# A nanobody against an Entamoeba Sm domain

An exposed patch of greasy and charged side chains poses a problem of balance, since a binder must cover the nonpolar surface without leaving polar groups buried and unpaired. Here the patch spanned strands, loops and a helix of an Sm domain-containing protein from Entamoeba, and the binder was a nanobody. All structures were computed, and every effect on binding was inferred from a model's assessment of the interface rather than measured.

Target: MDKQLPTQILLEWINTKVWIILKSQREFVGIMKGIDEYTNIILQDCIEYEIKDNKENYQTQHKLILVSGNGIDMISKGEKTDL

Starting nanobody: EVQLVESGGGLVQAGDSLRLSCTASGRTFSIEIAAWFRQAPGKEREFVSVIDVKDDITDYADSVRGRFSISADSAKNTVYLQMNSLKPEDTAVYYCAVVLSDEELVRGGRSGLFHWGQGTQVTVSS

This is the structural model for those sequences.
Amino acid sequence: MDKQLPTQILLEWINTKVWIILKSQREFVGIMKGIDEYTNIILQDCIEYEIKDNKENYQTQHKLILVSGNGIDMISKGEKTDL
Amino acid sequence: EVQLVESGGGLVQAGDSLRLSCTASGRTFSIEIAAWFRQAPGKEREFVSVIDVKDDITDYADSVRGRFSISADSAKNTVYLQMNSLKPEDTAVYYCAVVLSDEELVRGGRSGLFHWGQGTQVTVSS
Repeated sequence: MDKQLPTQILLEWINTKVWIILKSQREFVGIMKGIDEYTNIILQDCIEYEIKDNKENYQTQHKLILVSGNGIDMISKGEKTDL
Repeated sequence: EVQLVESGGGLVQAGDSLRLSCTASGRTFSIEIAAWFRQAPGKEREFVSVIDVKDDITDYADSVRGRFSISADSAKNTVYLQMNSLKPEDTAVYYCAVVLSDEELVRGGRSGLFHWGQGTQVTVSS
């Protein structure tokens, strides 16, 4: 069973692309530039993905965005996959 | 330990200007990214402005674009937010956040940590 990664391990991913999935099903793919002790994450050059109930895909680009740690379900290193 | 001190907040009237500053102290480091966020009572902390000091890129939330201006003085480890044409809906506690960038920090486990200030209150009366 996978567990949320400790902040120490996530710090090794600074300046790499990460894929974040929120509990709300919103997803963010961007370069991790910062993280705090509550797993709030700053992403640069981020693409936000949201799939509505009718399967419409919305993409929003963010030059810089804060993703709140409270809402994070999963963090993966690398590009988004369709699995 | 990095300490961030915000200042410049206060009570003003609609249409006034304020300049917030955020100074980092405690250790020598390079500011890579600095941002301002704000939180009104009962609301989530929201993005206001960001500056990428290395690439000299700024961005703003749509609600403040054209009224607020972010800048940084790297030699003084200080970030500023010039707030013009203030509105009552700008009332909030304003927080600075600073991301440090230094290759030595990667080996020391401090790379990519960002730090919040304690916040400074801005109140705009109608």

Numbering runs sequentially along each chain, not by an antibody scheme. Each step made swaps in the parent, the best nanobody up to that point.

Step 1. V99A+G112A+L113D altered CDR3, where Val99 had grazed target Lys33, Gly34 and Ile42, Gly112 had hydrogen-bonded backbone to backbone with target Ile35, and Leu113 had rested on target Leu11. When these swaps entered the parent, predicted binding declined sharply, and they were dropped. No reliable complex emerged. Crowding at the backbone bond or a charge beside Leu11 might have contributed, but neither was tested alone.

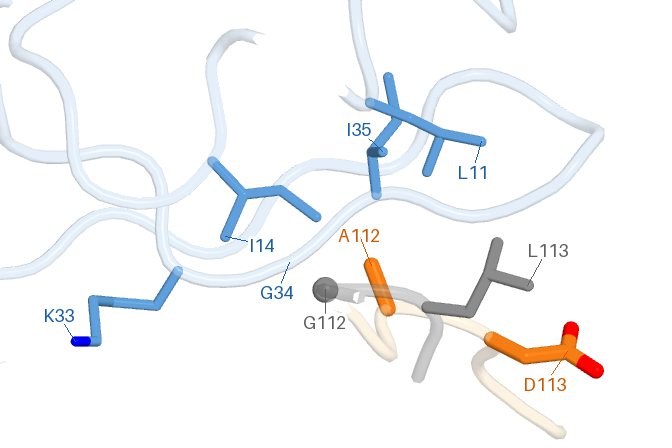
G112A and L113D near target Leu11 and Ile35, with old side chains gray, new ones orange and target residues blue. The close-ups each come from a single predicted structure, whose polar contacts are dashed; the text follows the consensus of the predictions, so the two can differ.

Step 2. L113Y put an aromatic ring in place of the leucine touching target Leu11. Predicted affinity was maintained, and the parent stood. Tyrosine reached both Thr7 and Leu11 on the target helix, but the wider coverage brought no evident benefit.

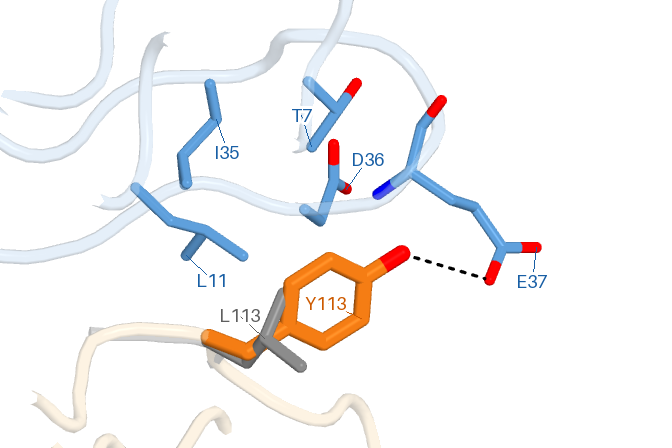
L113Y near target Thr7 and Leu11.

Step 3. V50L lengthened a CDR2 side chain that lay against target Leu64. The swap helped computed binding and was carried forward. Leucine kept that contact and framework Phe47 joined it, although binder Trp116 lost its hydrogen bond to target Asp36. Fuller burial of Leu64 probably outweighed the loss.

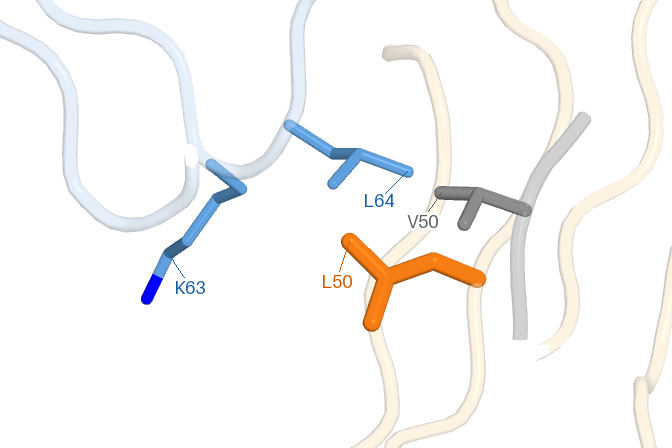
V50L beside target Lys63 and Leu64.

Step 4. I57V+F114M changed Ile57 in CDR2, which had no lasting target contact, and Phe114 in CDR3, which covered target Gly34 to Asp36, Asn40 to Ile42 and Leu66 and bonded to the Ile35 backbone. With both introduced, predicted binding improved, giving a new parent. The nanobody shifted, Val57 met target Lys63, and Met114 kept the backbone bond while covering Ile35, Asp36 and Ile42. Binder Glu44 gained a hydrogen bond to target Asn70, and Phe47 moved to target Leu66. Flexible methionine may have eased this reseating, but neither swap was isolated.

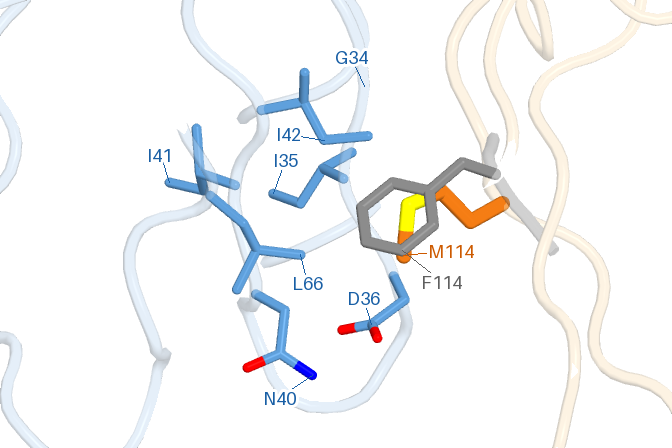
F114M among target Ile35, Asp36, Ile42 and Leu66.

Step 5. D52I replaced a CDR2 aspartate lying against target Leu64. Predicted affinity worsened, and the swap was discarded. Isoleucine still touched Leu64, but the Glu44 bond to target Asn70 and the Phe47 contact with target Leu66 disappeared. Its branched bulk may have unsettled the fit.

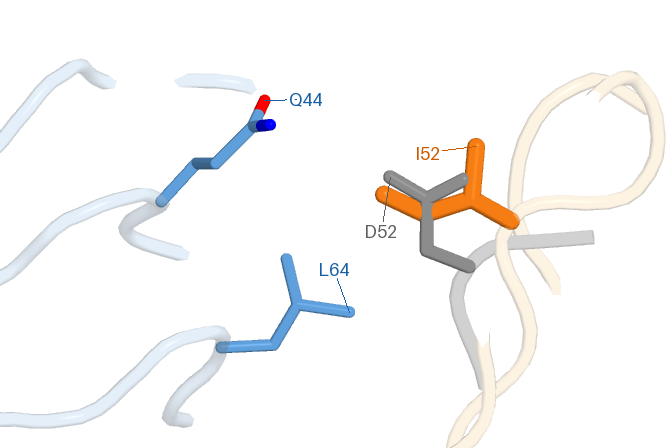
D52I near target Gln44 and Leu64.

Step 6. L50E charged a side chain that by now nestled among target Ile42, Leu64, Ile65 and Leu66. The swap hurt modelled binding and was not kept. The nanobody shifted, and glutamate retained only Leu64, probably because a carboxylate is costly to strip of water on so greasy a surface.

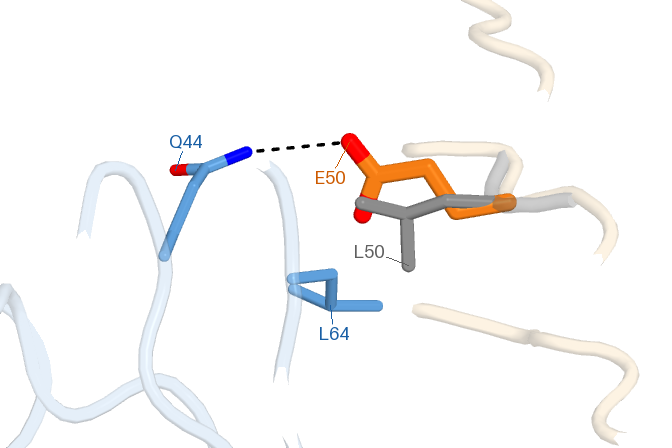
L50E near target Gln44 and Leu64, with the old binder laid onto the new pose.

Step 7. L113Q made polar a residue that now only brushed target Leu11, Ile35 and Asp36. On its introduction, predicted binding held steady, so leucine stayed. Glutamine leaned on Leu11. Together with the tyrosine result, this suggested a partly exposed position tolerant of varied uncharged side chains.

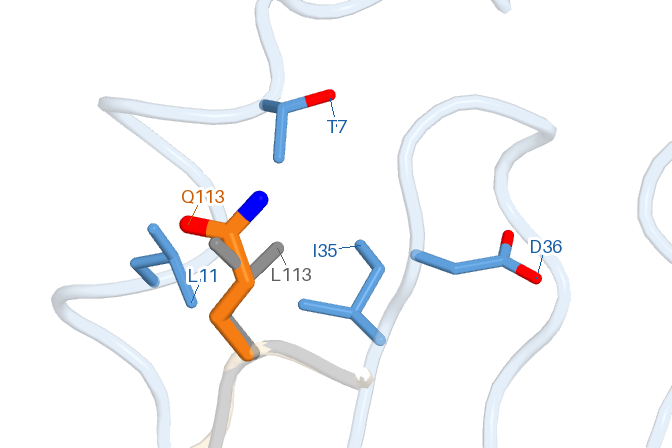
L113Q near target Leu11, Ile35 and Asp36.

Step 8. D52L+V99S replaced Asp52, which touched target Leu64, and Val99, which skimmed target Lys33, Gly34 and Ile42. Predicted affinity worsened greatly, and both were dropped. Leu52 made only glancing contact with target Lys33 and Gln44, while Ser99 had no lasting partner. Bulk at 52 may again have interfered, though the loss of valine could have mattered as much.

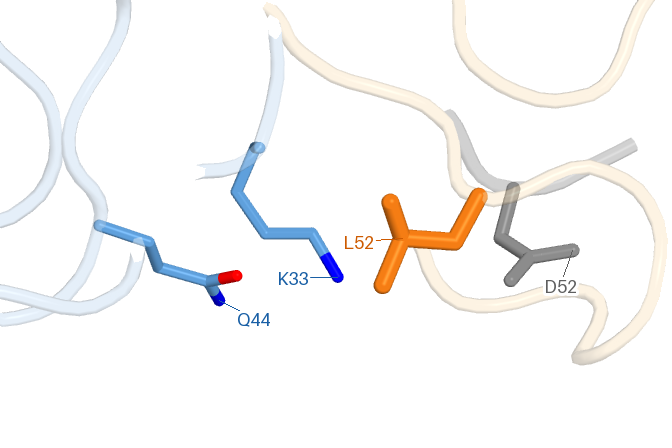
D52L near target Lys33 and Gln44, with the old binder laid onto the new pose.

Step 9. I33F enlarged a CDR1 residue that rested on target Lys33 and Ile42. The swap helped predicted binding and passed into the parent. The ring kept both partners and reached target Leu64, as did binder Val57, while Asp52 gained a hydrogen bond to target Gln44. A broad aromatic face seemed suited to spanning the lysine's hydrocarbon stem and the neighboring nonpolar side chains.

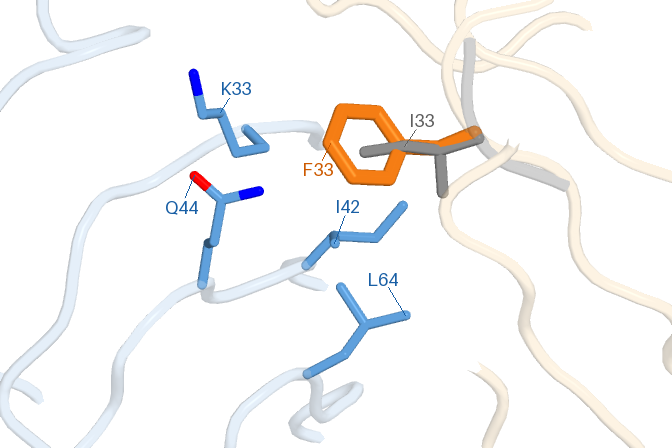
I33F among target Lys33, Ile42, Gln44 and Leu64.

Step 10. V57Y+E103P+S111P changed Val57, which touched target Leu64, and two CDR3 residues: Glu103, with no persistent contact, and Ser111, which grazed target Leu11 and Ile14. With all three in place, computed binding improved, and they were retained. Pro111 settled against Ile14, Tyr57 just reached target Gln44, and Pro103 stayed clear. The nanobody shifted, bringing framework Phe37 onto target Ile42 and Leu64 and Phe47 onto target Lys63, while Leu50 left Ile42. The prolines may have stiffened CDR3, but credit could not be divided.

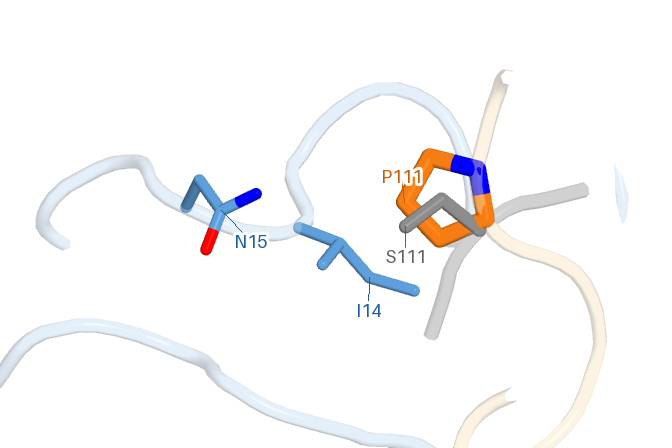
S111P near target Ile14 and Asn15.

Step 11. L50N put an amide where leucine now touched only target Leu64. Predicted affinity was maintained, and leucine remained. Asparagine kept that contact and hydrogen-bonded to target Gln44. Unlike the earlier glutamate, it was neutral and found a polar partner, which may explain its tolerance in this pose.

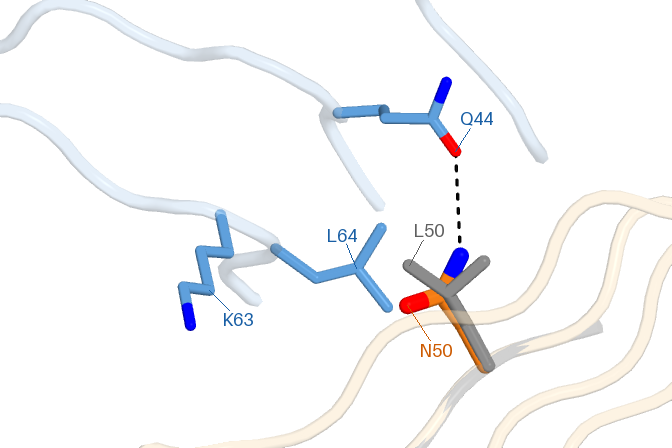
L50N near target Gln44, Lys63 and Leu64.

Step 12. D52P removed an aspartate that had come to form a salt bridge with target Lys33. The swap was neutral for modelled binding and was not adopted. Proline made no lasting contact, but binder Tyr57 gained a hydrogen bond to target Gln44. The bridge thus appeared dispensable, and compact proline may have fitted where the bulkier isoleucine and leucine had not.

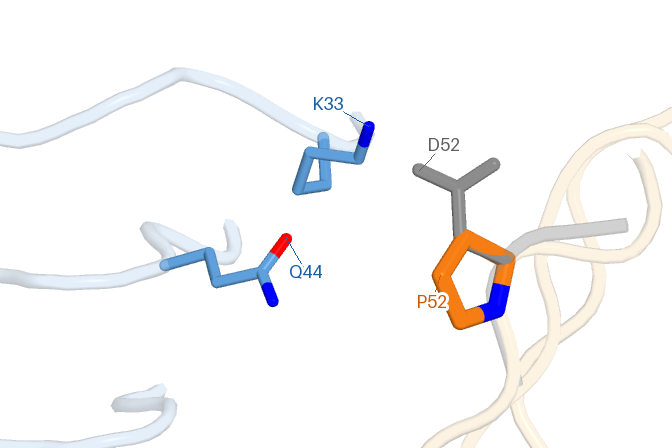
D52P near target Lys33 and Gln44.

Step 13. P111V replaced the proline lying against target Ile14. When valine was introduced, predicted binding held steady, and the parent was unchanged. Valine made the same contact, suggesting that a small nonpolar group sufficed without proline's rigidity.

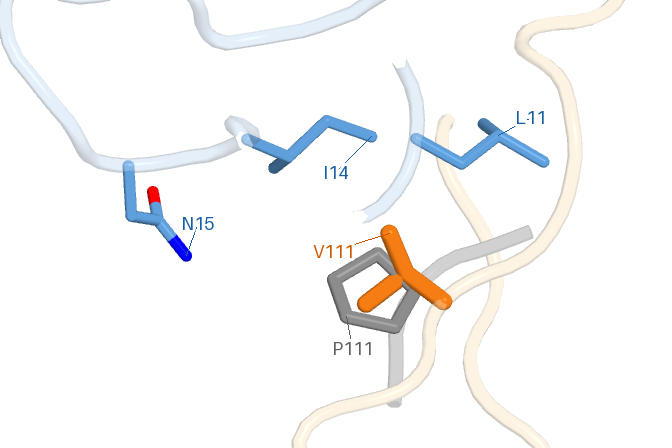
P111V near target Leu11, Ile14 and Asn15.

Step 14. F33I restored isoleucine where the ring spanned target Lys33, Ile42 and Leu64. Predicted affinity worsened greatly, so phenylalanine stayed. Isoleucine held Ile42 and Leu64 but lost Lys33, and the nanobody shifted, undoing the Phe37 and Phe47 contacts gained in step 10. The ring apparently supported the seating of the framework as well as its own contacts.

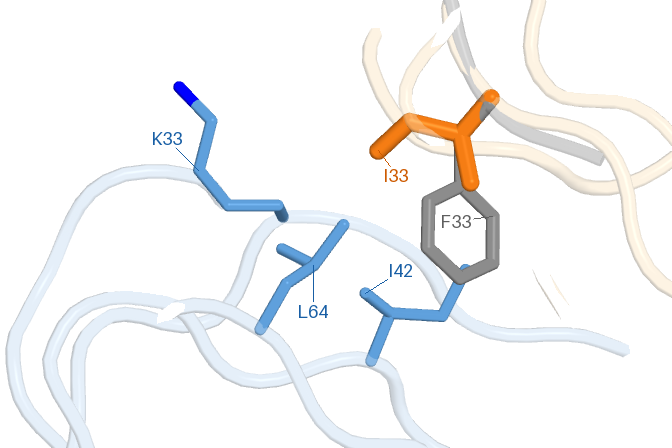
F33I near target Lys33, Ile42 and Leu64, with the old binder laid onto the new pose.

Step 15. F33E+D59Q+R110K changed that same ring, along with Asp59 in CDR2 and Arg110 in CDR3, which formed salt bridges with target Lys63 and Glu12 respectively. The combination hurt predicted binding severely and was discarded. The model could not place the nanobody with any certainty. Exchanging the ring for a charge beside target Ile42 and Leu64 was a plausible cause, though the other swaps could have contributed.

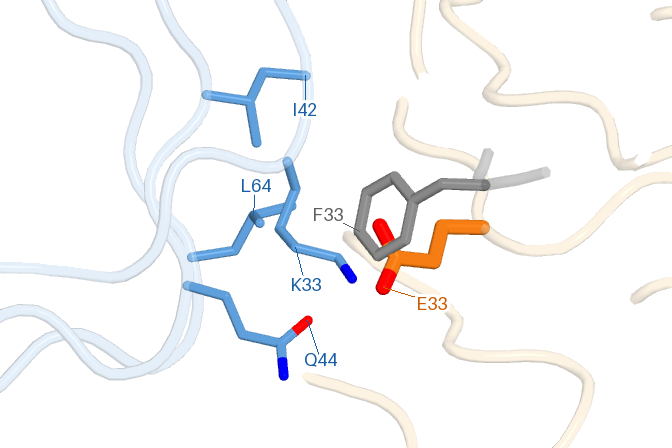
F33E near target Lys33, Ile42, Gln44 and Leu64.

Step 16. R110F replaced the arginine paired with target Glu12. With this swap, computed binding held steady, and arginine was kept. Phenylalanine only brushed target Leu11, and target Ile42 traded binder Phe33 for Trp116. The salt bridge probably contributed little, as is common for pairs exposed to water.

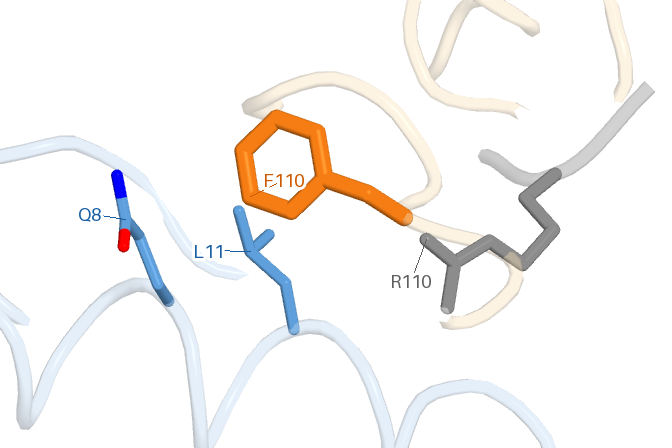
R110F near target Gln8 and Leu11, with the old binder laid onto the new pose.

Step 17. M114R charged the residue that covered target Gly34, Ile35, Asp36 and Ile42 and bonded to the Ile35 backbone. Predicted affinity worsened, and methionine stayed. Arginine lost steady contact altogether, and in the shifted complex binder Leu113 took over Gly34, Ile35 and Ile42. That takeover suggested a spot that preferred nonpolar cover, despite the nearby aspartate.

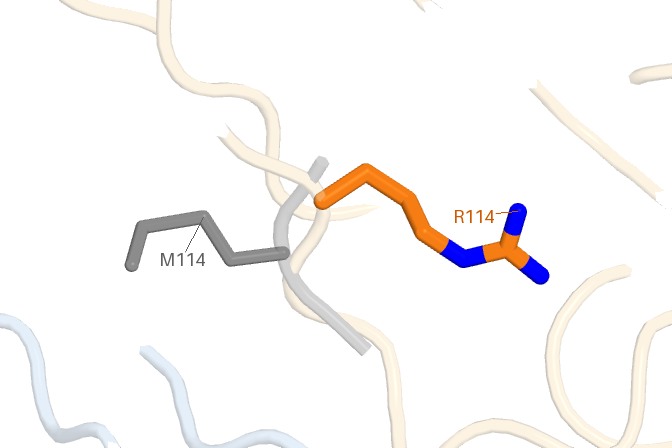
M114R, with the old binder laid onto the new pose and no target residue close enough to be drawn.

Step 18. Y57F removed the hydroxyl from a ring that grazed target Gln44. The swap was neutral for predicted binding, and tyrosine remained. Phenylalanine made the same light contact, so the hydroxyl seemed to add little.

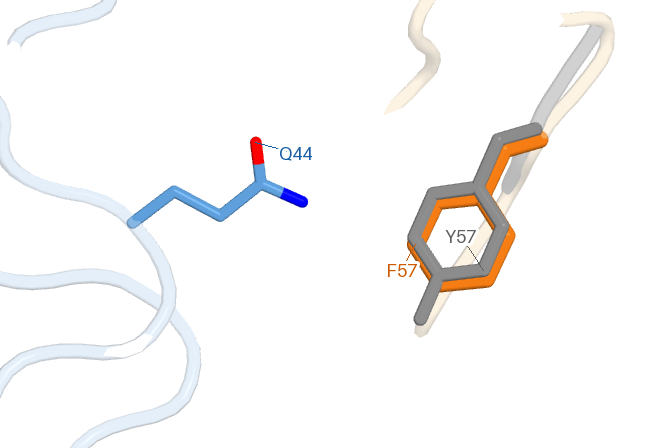
Y57F near target Gln44.

Step 19. L50V+M114S shortened Leu50, on target Leu64, and Met114, on target Gly34 to Asp36 and Ile42. When both entered the parent, modelled binding declined sharply, and they were dropped. No dependable arrangement was found. Both removed nonpolar bulk from the interface, a likely cause, but their shares were not separated.

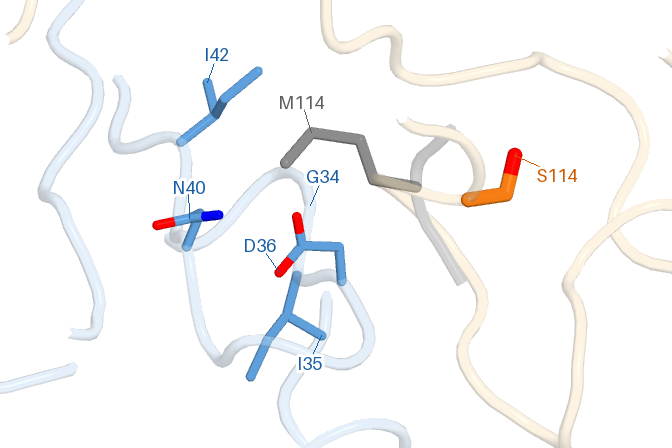
M114S near target Gly34, Ile35, Asp36 and Ile42.

The best design was the parent from step 10, differing from the start by I33F+V50L+I57Y+E103P+S111P+F114M. Its interface was modelled with confidence, and its predicted binding was far better than that of the starting nanobody.

Final nanobody: EVQLVESGGGLVQAGDSLRLSCTASGRTFSIEFAAWFRQAPGKEREFVSLIDVKDDYTDYADSVRGRFSISADSAKNTVYLQMNSLKPEDTAVYYCAVVLSDPELVRGGRPGLMHWGQGTQVTVSS

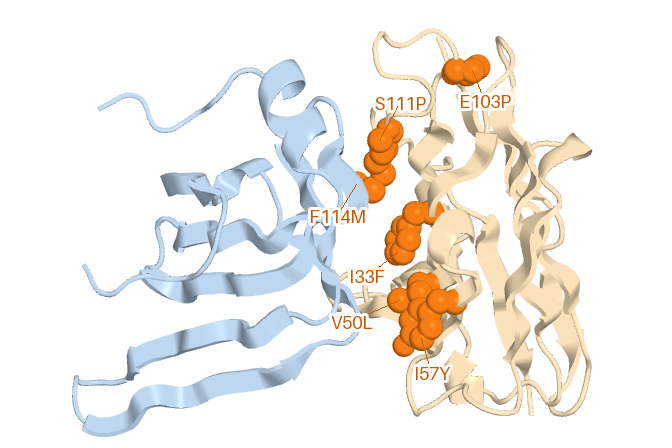
The final complex, with the target pale blue, the binder pale orange and side chains that differ from the start as orange spheres.

The predictions favored nonpolar cover of target Ile42, Leu64 and Leu66. The clearest preference was for an aromatic ring at binder position 33, spanning target Lys33, Ile42 and Leu64, supported by framework Phe37, Phe47 and Trp116. Position 114 suited a sizeable nonpolar side chain such as methionine, with its backbone bonded to target Ile35. At position 50, leucine outdid valine, and neutral asparagine served equally in the final pose.

The rim was more forgiving. Binder position 111 accepted proline or valine against target Ile14, 57 took tyrosine or phenylalanine, and 113 tolerated varied uncharged residues. The salt bridges from binder Asp52 and Arg110 were individually expendable, while those from Asp59 and Asp62 to target Lys63 were never tested alone. The predictions argued against glutamate at 50, arginine at 114, bulky aliphatic groups at 52, shrinking 50 and 114 together and, above all, giving up the ring at 33.